The target is molybdenum cofactor biosynthesis protein MoaE from Actinomycetota.

Target sequence: MSDLRCLLVLAPPESGDTWLGLSPDPLPSSEVADWVVLPGCGAVVQFSGTARDHSVDRPGVDRLEYEAYDEVVEPRLDAIASEMRRRWDDLGRIAVLHRVGRVAVGDPAVVVAVSAPHRDAAFEAARFAIDTLKTTVPIWKRERWQGGESWGLEPQHIDAVPSASTTVGSRPSWQEAAR

Starting minibinder sequence: QNLSIDNLSEEEFQELKEFLKEQVEKFKEEGDLSMKKLFKELLEFAKKKYPDASEKEVLDLANEFMRKNF

Predicted starting complex, target first:
Amino acid sequence: MSDLRCLLVLAPPESGDTWLGLSPDPLPSSEVADWVVLPGCGAVVQFSGTARDHSVDRPGVDRLEYEAYDEVVEPRLDAIASEMRRRWDDLGRIAVLHRVGRVAVGDPAVVVAVSAPHRDAAFEAARFAIDTLKTTVPIWKRERWQGGESWGLEPQHIDAVPSASTTVGSRPSWQEAAR
Amino acid sequence: QNLSIDNLSEEEFQELKEFLKEQVEKFKEEGDLSMKKLFKELLEFAKKKYPDASEKEVLDLANEFMRKNF
Repeated sequence: MSDLRCLLVLAPPESGDTWLGLSPDPLPSSEVADWVVLPGCGAVVQFSGTARDHSVDRPGVDRLEYEAYDEVVEPRLDAIASEMRRRWDDLGRIAVLHRVGRVAVGDPAVVVAVSAPHRDAAFEAARFAIDTLKTTVPIWKRERWQGGESWGLEPQHIDAVPSASTTVGSRPSWQEAAR
Repeated sequence: QNLSIDNLSEEEFQELKEFLKEQVEKFKEEGDLSMKKLFKELLEFAKKKYPDASEKEVLDLANEFMRKNF
């Protein structure tokens, strides 16, 4: 499992229609776009989360670093893909790939791609995949900016969460089966 | 409902927050700060604090708490 996560995300799976994983190397965005195409699918949606040159209160970000708790990433990505196929029963191929380590500004940190017979399912499933990845998979971003020594990991101020509105989409019940 | 960040009492939330702050400062002084190490420490702390919760529930709590902090 760990060897597969570290070594093979740059190549599509030898069989099957689901391509998941982490990579310390640049994500193969063009290969993903080609791989996800199927003759029975008239739609492809691909999302790339790219590194920006600024964050809140921090202009001049020149690179990002991503860390992950590797032990559970693959099972959680599997759970996302399984839930996608449960909700949309006609999806073709699914790719969910995330970068770890350093990511240059402008490079993709995450690529999600979905093919489907029609565009509504492709858009909906791709949106679900990226939103769920960001809330359930233990991958964290660390921003670096000019100054050299300002590679910071700083806790945000945490207020008590107001009781109602944000819990609606925080953790769907299907996640209880994932490790 | 189950163990989750939204179901924590204010005291529980603050205890986790203070623990996390302490670990950040500790690892900064050691020159060894990383999100993975912080997560492992938080996970172990939460396992001790909630021994009756499932491993998945504790991991989800720790993960969500990290996301709201970073």

Every complex described here is a computed model, and every binding outcome is a prediction rather than a measurement.

Q: What does K40->I, in the binder's second helix, do to the starting design?

A: It is predicted to strengthen binding, and this variant becomes the working design. Both lysine and isoleucine rest against target Y69, though the binder's placement shifts. A branched hydrocarbon probably suits that aromatic ring better than a flexible, charged side chain does.

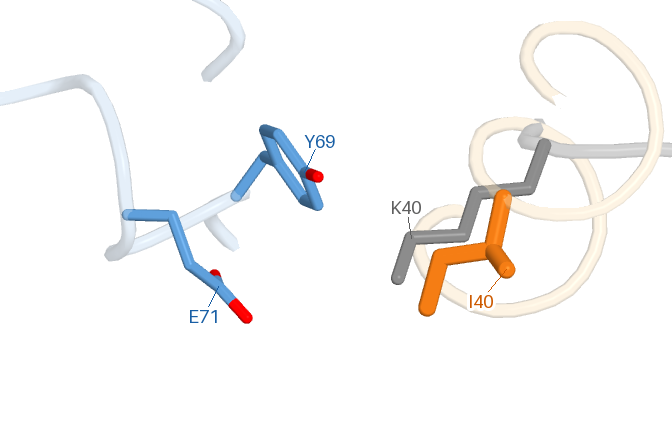
K40->I is shown near target Y69 and E71, with the old side chain gray, the new one orange and target residues blue. Each close-up shows one of several predicted models, with close polar atoms joined by dashes; some don't hold up in repeat predictions, and the text doesn't count them.

Q: How does V24->M, in the binder's first helix, fare?

A: Predicted affinity is about the same, so valine stays. Valine lies against target I158, whereas methionine finds no consistent partner. The binder moves and its K17 gains contact with I158, which may offset the loss.

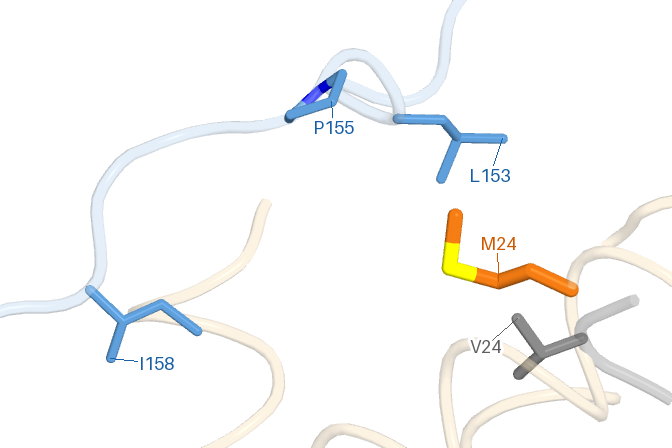
V24->M is shown with target L153, P155 and I158.

Q: What happens with S34->L, in the loop before the binder's second helix?

A: The variant scores far below the working design and is dropped. Serine only grazes target E67, yet with leucine the binder can no longer be placed reliably. There are no new contacts to interpret, but this loop may lack room for a large hydrophobic side chain.

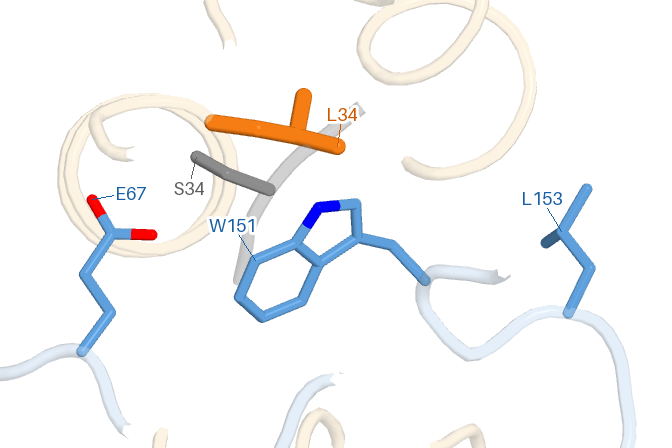
S34->L is shown with target E67, W151 and L153.

Q: What about D60->Q, in the binder's third helix?

A: This step is predicted to weaken binding, so aspartate remains. Its negative charge forms a salt bridge with target R76. Neutral glutamine hardly reaches that arginine and the binder shifts, suggesting that the charge pair helps hold this helix in place.

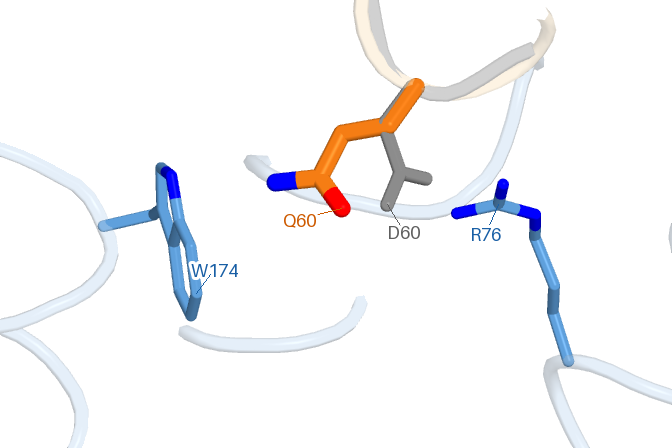
D60->Q is shown with target R76 and W174, with the earlier binder overlaid on the new placement.

Q: What follows from M35->L, at the start of the binder's second helix?

A: Predicted affinity is higher, and L35 joins I40 in the working design. The backbone hydrogen bond to target E67 persists. Methionine touches target W140 and L153, while leucine nestles against the strand residues E67, W140, K141 and R142. Its compact, branched shape plausibly fits the tryptophan ring and the hydrocarbon stems of the charged side chains.

The binder also resettles. Its F13 gains contact with target P162 and S163, and its K17 with target I158. In exchange, binder L43 eases off target Y69, binder R67 leaves target T135, and binder N63 loses its hydrogen bond to the target's T136 backbone.

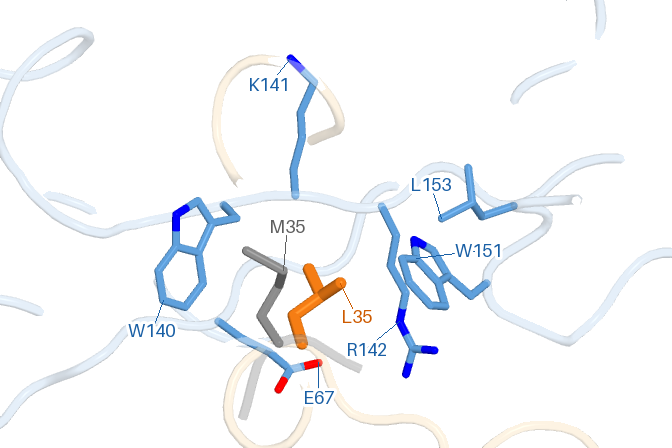
M35->L is shown with target E67, W140, K141, R142, W151 and L153.

Q: How does N69->M, near the end of the binder's third helix, compare?

A: It comes out behind in the prediction and is not kept. Asparagine brushes target I158 and V161, while methionine settles on target L153. As the binder moves, its L20 also meets L153, its F13 trades target P162 and S163 for W174, and its K17 stops leaning on I158. The new hydrophobic contacts apparently do not repay those given up.

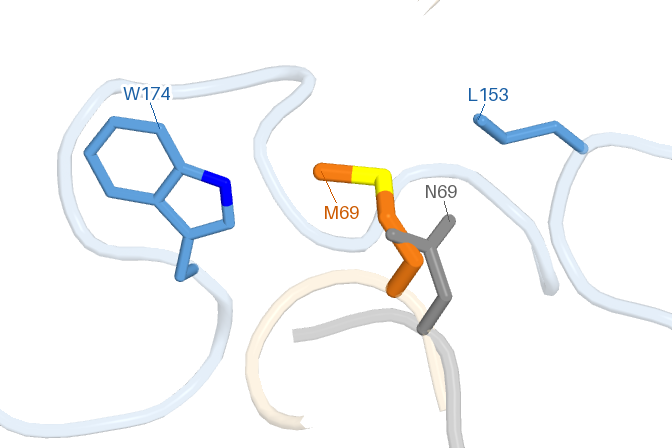
N69->M is shown with target L153 and W174, with the earlier binder overlaid on the new placement.

Q: What is the effect of L43->W, in the binder's second helix?

A: The variant is much less likely to bind, by the model, so leucine stays. Tryptophan makes fuller contact with target Y69, which leucine only skims. However, binder F13 loses target P162 and S163, and binder K17 loses its hydrogen bond to the target's D159 backbone. The bulky ring may win its local contact by tilting the binder away from other partners.

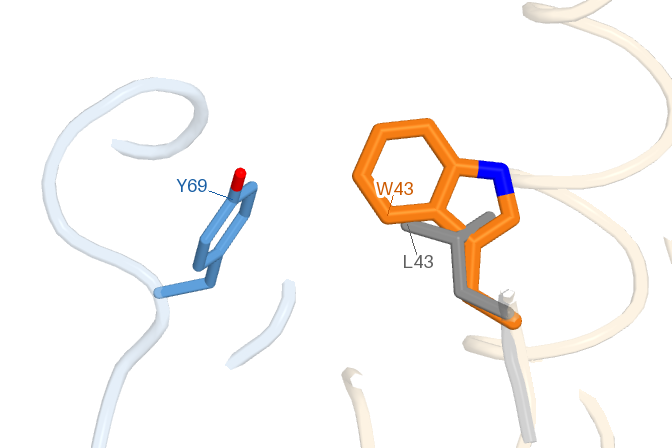
L43->W is shown with target Y69.

Q: What if K28->P, in the binder's first helix, comes together with L35->F in its second?

A: The pair scores below the working design, and neither is kept. Proline gives up lysine's salt bridge with target E154, and it generally disrupts helices. Phenylalanine retains most of leucine's contacts but exchanges target K141 for W151.

In the shifted complex, binder L43, N63 and R67 recover earlier contacts, while binder F13 loses target S163 and binder K17 loses hydrogen bonds to the target backbone at D159 and V161. Either substitution, or both, could be responsible.

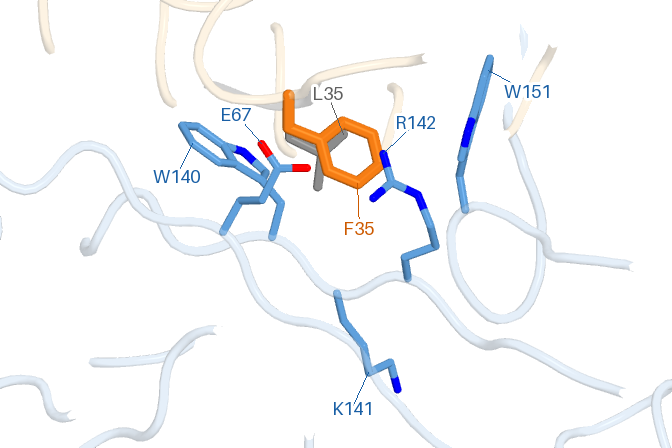
L35->F is shown with target E67, W140, K141, R142 and W151.

Q: What does S34->T do in the binder's loop?

A: It comes out about level in the prediction, and serine is retained. Both residues touch target E67 only lightly. Set beside the leucine result, this suggests that the loop accommodates small, hydroxyl-bearing side chains more easily than a larger, oily one.

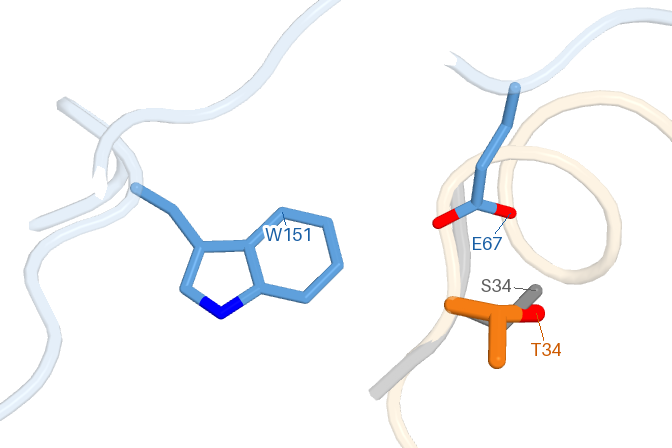
S34->T is shown with target E67 and W151.

Q: How do F13->I, in the binder's first helix, and R67->Q, in its third, fare together?

A: Predicted affinity is lower, and both are discarded. Phenylalanine covers target P162 and S163, whereas isoleucine meets S163 and A164. Arginine hydrogen-bonds to the target backbone at K134 and I139 and lies along K134 and W140. The shorter glutamine bonds to the backbone at V137 and I139, without that packing.

Binder F70 also loses its backbone hydrogen bond with target K141, and binder K17 no longer rests on target D159. This step cannot separate the effects of the two substitutions.

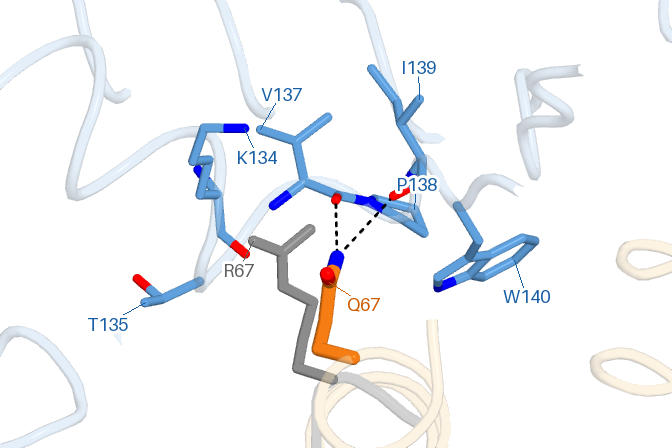
R67->Q is shown with target K134, T135 and V137 through W140.

Q: What about F70->V, at the binder's C-terminus?

A: It is predicted to weaken binding greatly, so phenylalanine stays. The ring sits against target W140 and L153, and the residue's backbone pairs with that of target K141. Valine keeps only a faint touch on target G152 and L153.

The binder shifts, restoring earlier contacts for its L43 and R67 but separating its F13 from target S163 and its K17 from target D159. Valine seems too small to anchor the chain end on this hydrophobic patch.

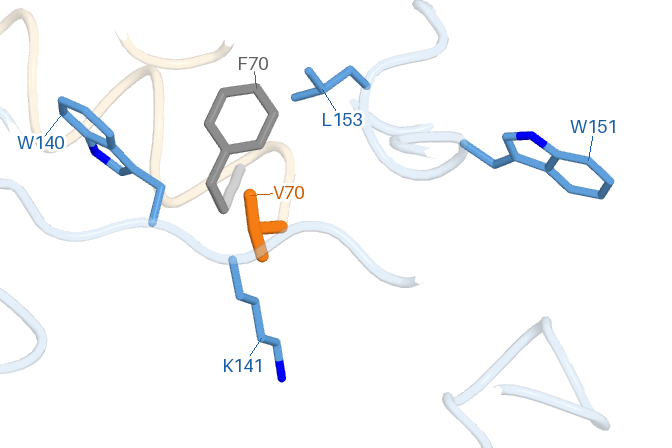
F70->V is shown with target W140, K141, W151 and L153.

Q: What does the binder substitution R67->H do alone?

A: It scores below the working design and is set aside. Histidine still touches target W140, but it hydrogen-bonds to the target backbone at V137 instead of K134 and I139. Binder N63 regains its bond to target T136 and binder N69 meets target L153, yet binder F70 again loses its pairing with target K141. Like glutamine, histidine may lack the reach or steady positive charge that suits these backbone carbonyls.

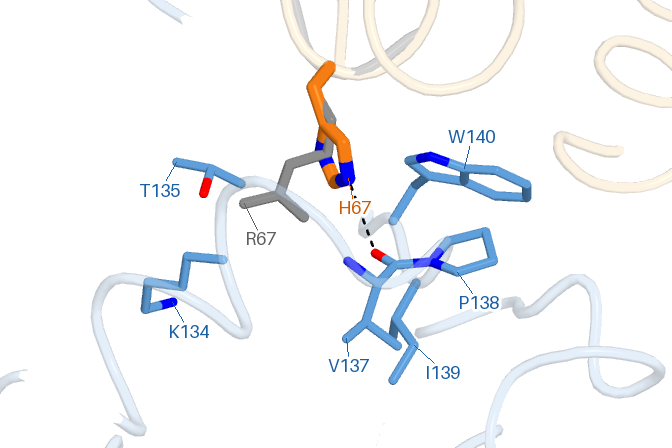
R67->H is shown with target K134, T135 and V137 through W140.

Q: What happens when Q1->G, at the binder's N-terminus, accompanies R67->K?

A: The variant is more likely to bind, by the model, and both substitutions enter the working design. Binder position 1 has no stable target partner before or after. Lysine keeps the contact with target W140 and hydrogen-bonds to the target backbone at K134, V137 and I139, without arginine's close approach to the positive charge of K134. That makes lysine the more plausible contributor, although no variant isolates it.

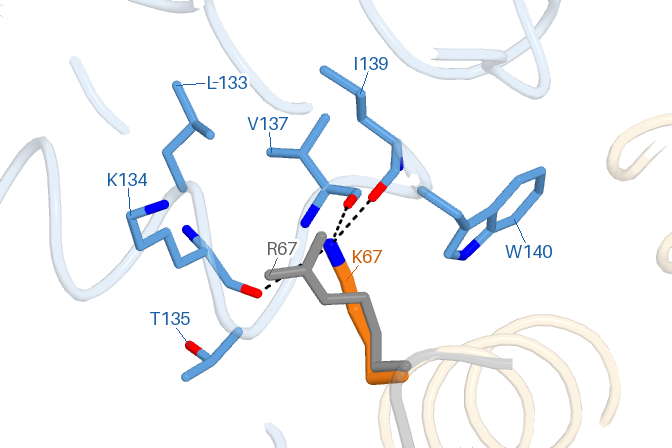
R67->K is shown with target L133, K134, T135, V137, I139 and W140.

Q: How does V24->M fare in the binder as it now stands?

A: Predicted affinity is again essentially unchanged, and valine remains. This time methionine reaches target L153, E154 and P155 as well as I158, while binder L35 loses contact with target R142. Touching more residues does not necessarily improve the prediction.

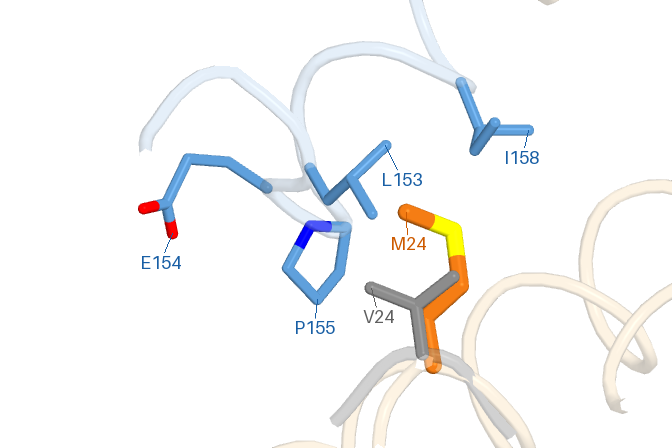
V24->M is shown with target L153, E154, P155 and I158.

Q: What comes of the charge reversal K56->E, in the binder's third helix?

A: It scores about even with the working design, which keeps lysine. Lysine sits near the like charge of target R76, but it hydrogen-bonds to the target's Q175 backbone and lies against E176 and A178. Glutamate exchanges all this for a salt bridge with R76, and the gain and losses appear to cancel.

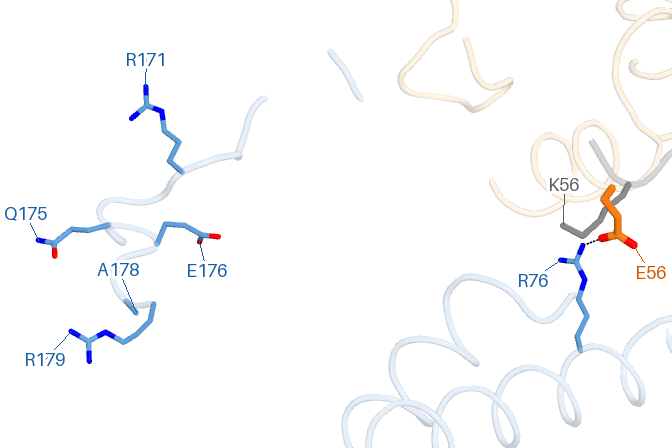
K56->E is shown with target R76, R171, Q175, E176, A178 and R179.

Q: Which design is best overall?

A: The one carrying Q1->G, M35->L, K40->I and R67->K. It comes out far ahead of the starting design in the prediction, and its interface is modelled with confidence.

Final sequence: GNLSIDNLSEEEFQELKEFLKEQVEKFKEEGDLSLKKLFIELLEFAKKKYPDASEKEVLDLANEFMKKNF

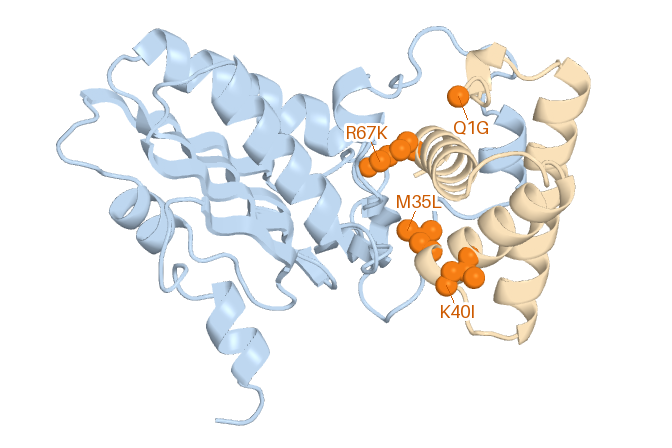
The whole final complex is shown with the target pale blue, the binder pale orange and side chains that differ from the start as orange spheres.

Q: What does this target want from a binder?

A: The predictions favor well-fitted hydrophobic side chains around target Y69 and W140. Binder F39, I40 and L59 cover the tyrosine, and binder L35, F39 and M66 cover the tryptophan. Branched aliphatic residues suit binder positions 35 and 40, while position 70 favors a large aromatic beside target L153.

Around that core, they favor an acid at binder position 60, facing target R76 and R171, and a long, positive hydrogen-bond donor at position 67, probably best as lysine, for the target backbone at K134, V137 and I139. Binder F13 and K17 hold the target stretch from I158 to S163, and several lower-scoring variants loosen that hold.

The predictions argue against a bulky hydrophobe at binder position 34, tryptophan at 43, loss of charge at 60, histidine at 67, methionine at 69 and a small residue at 70. A new local contact is worth judging by what it displaces across the rest of the interface.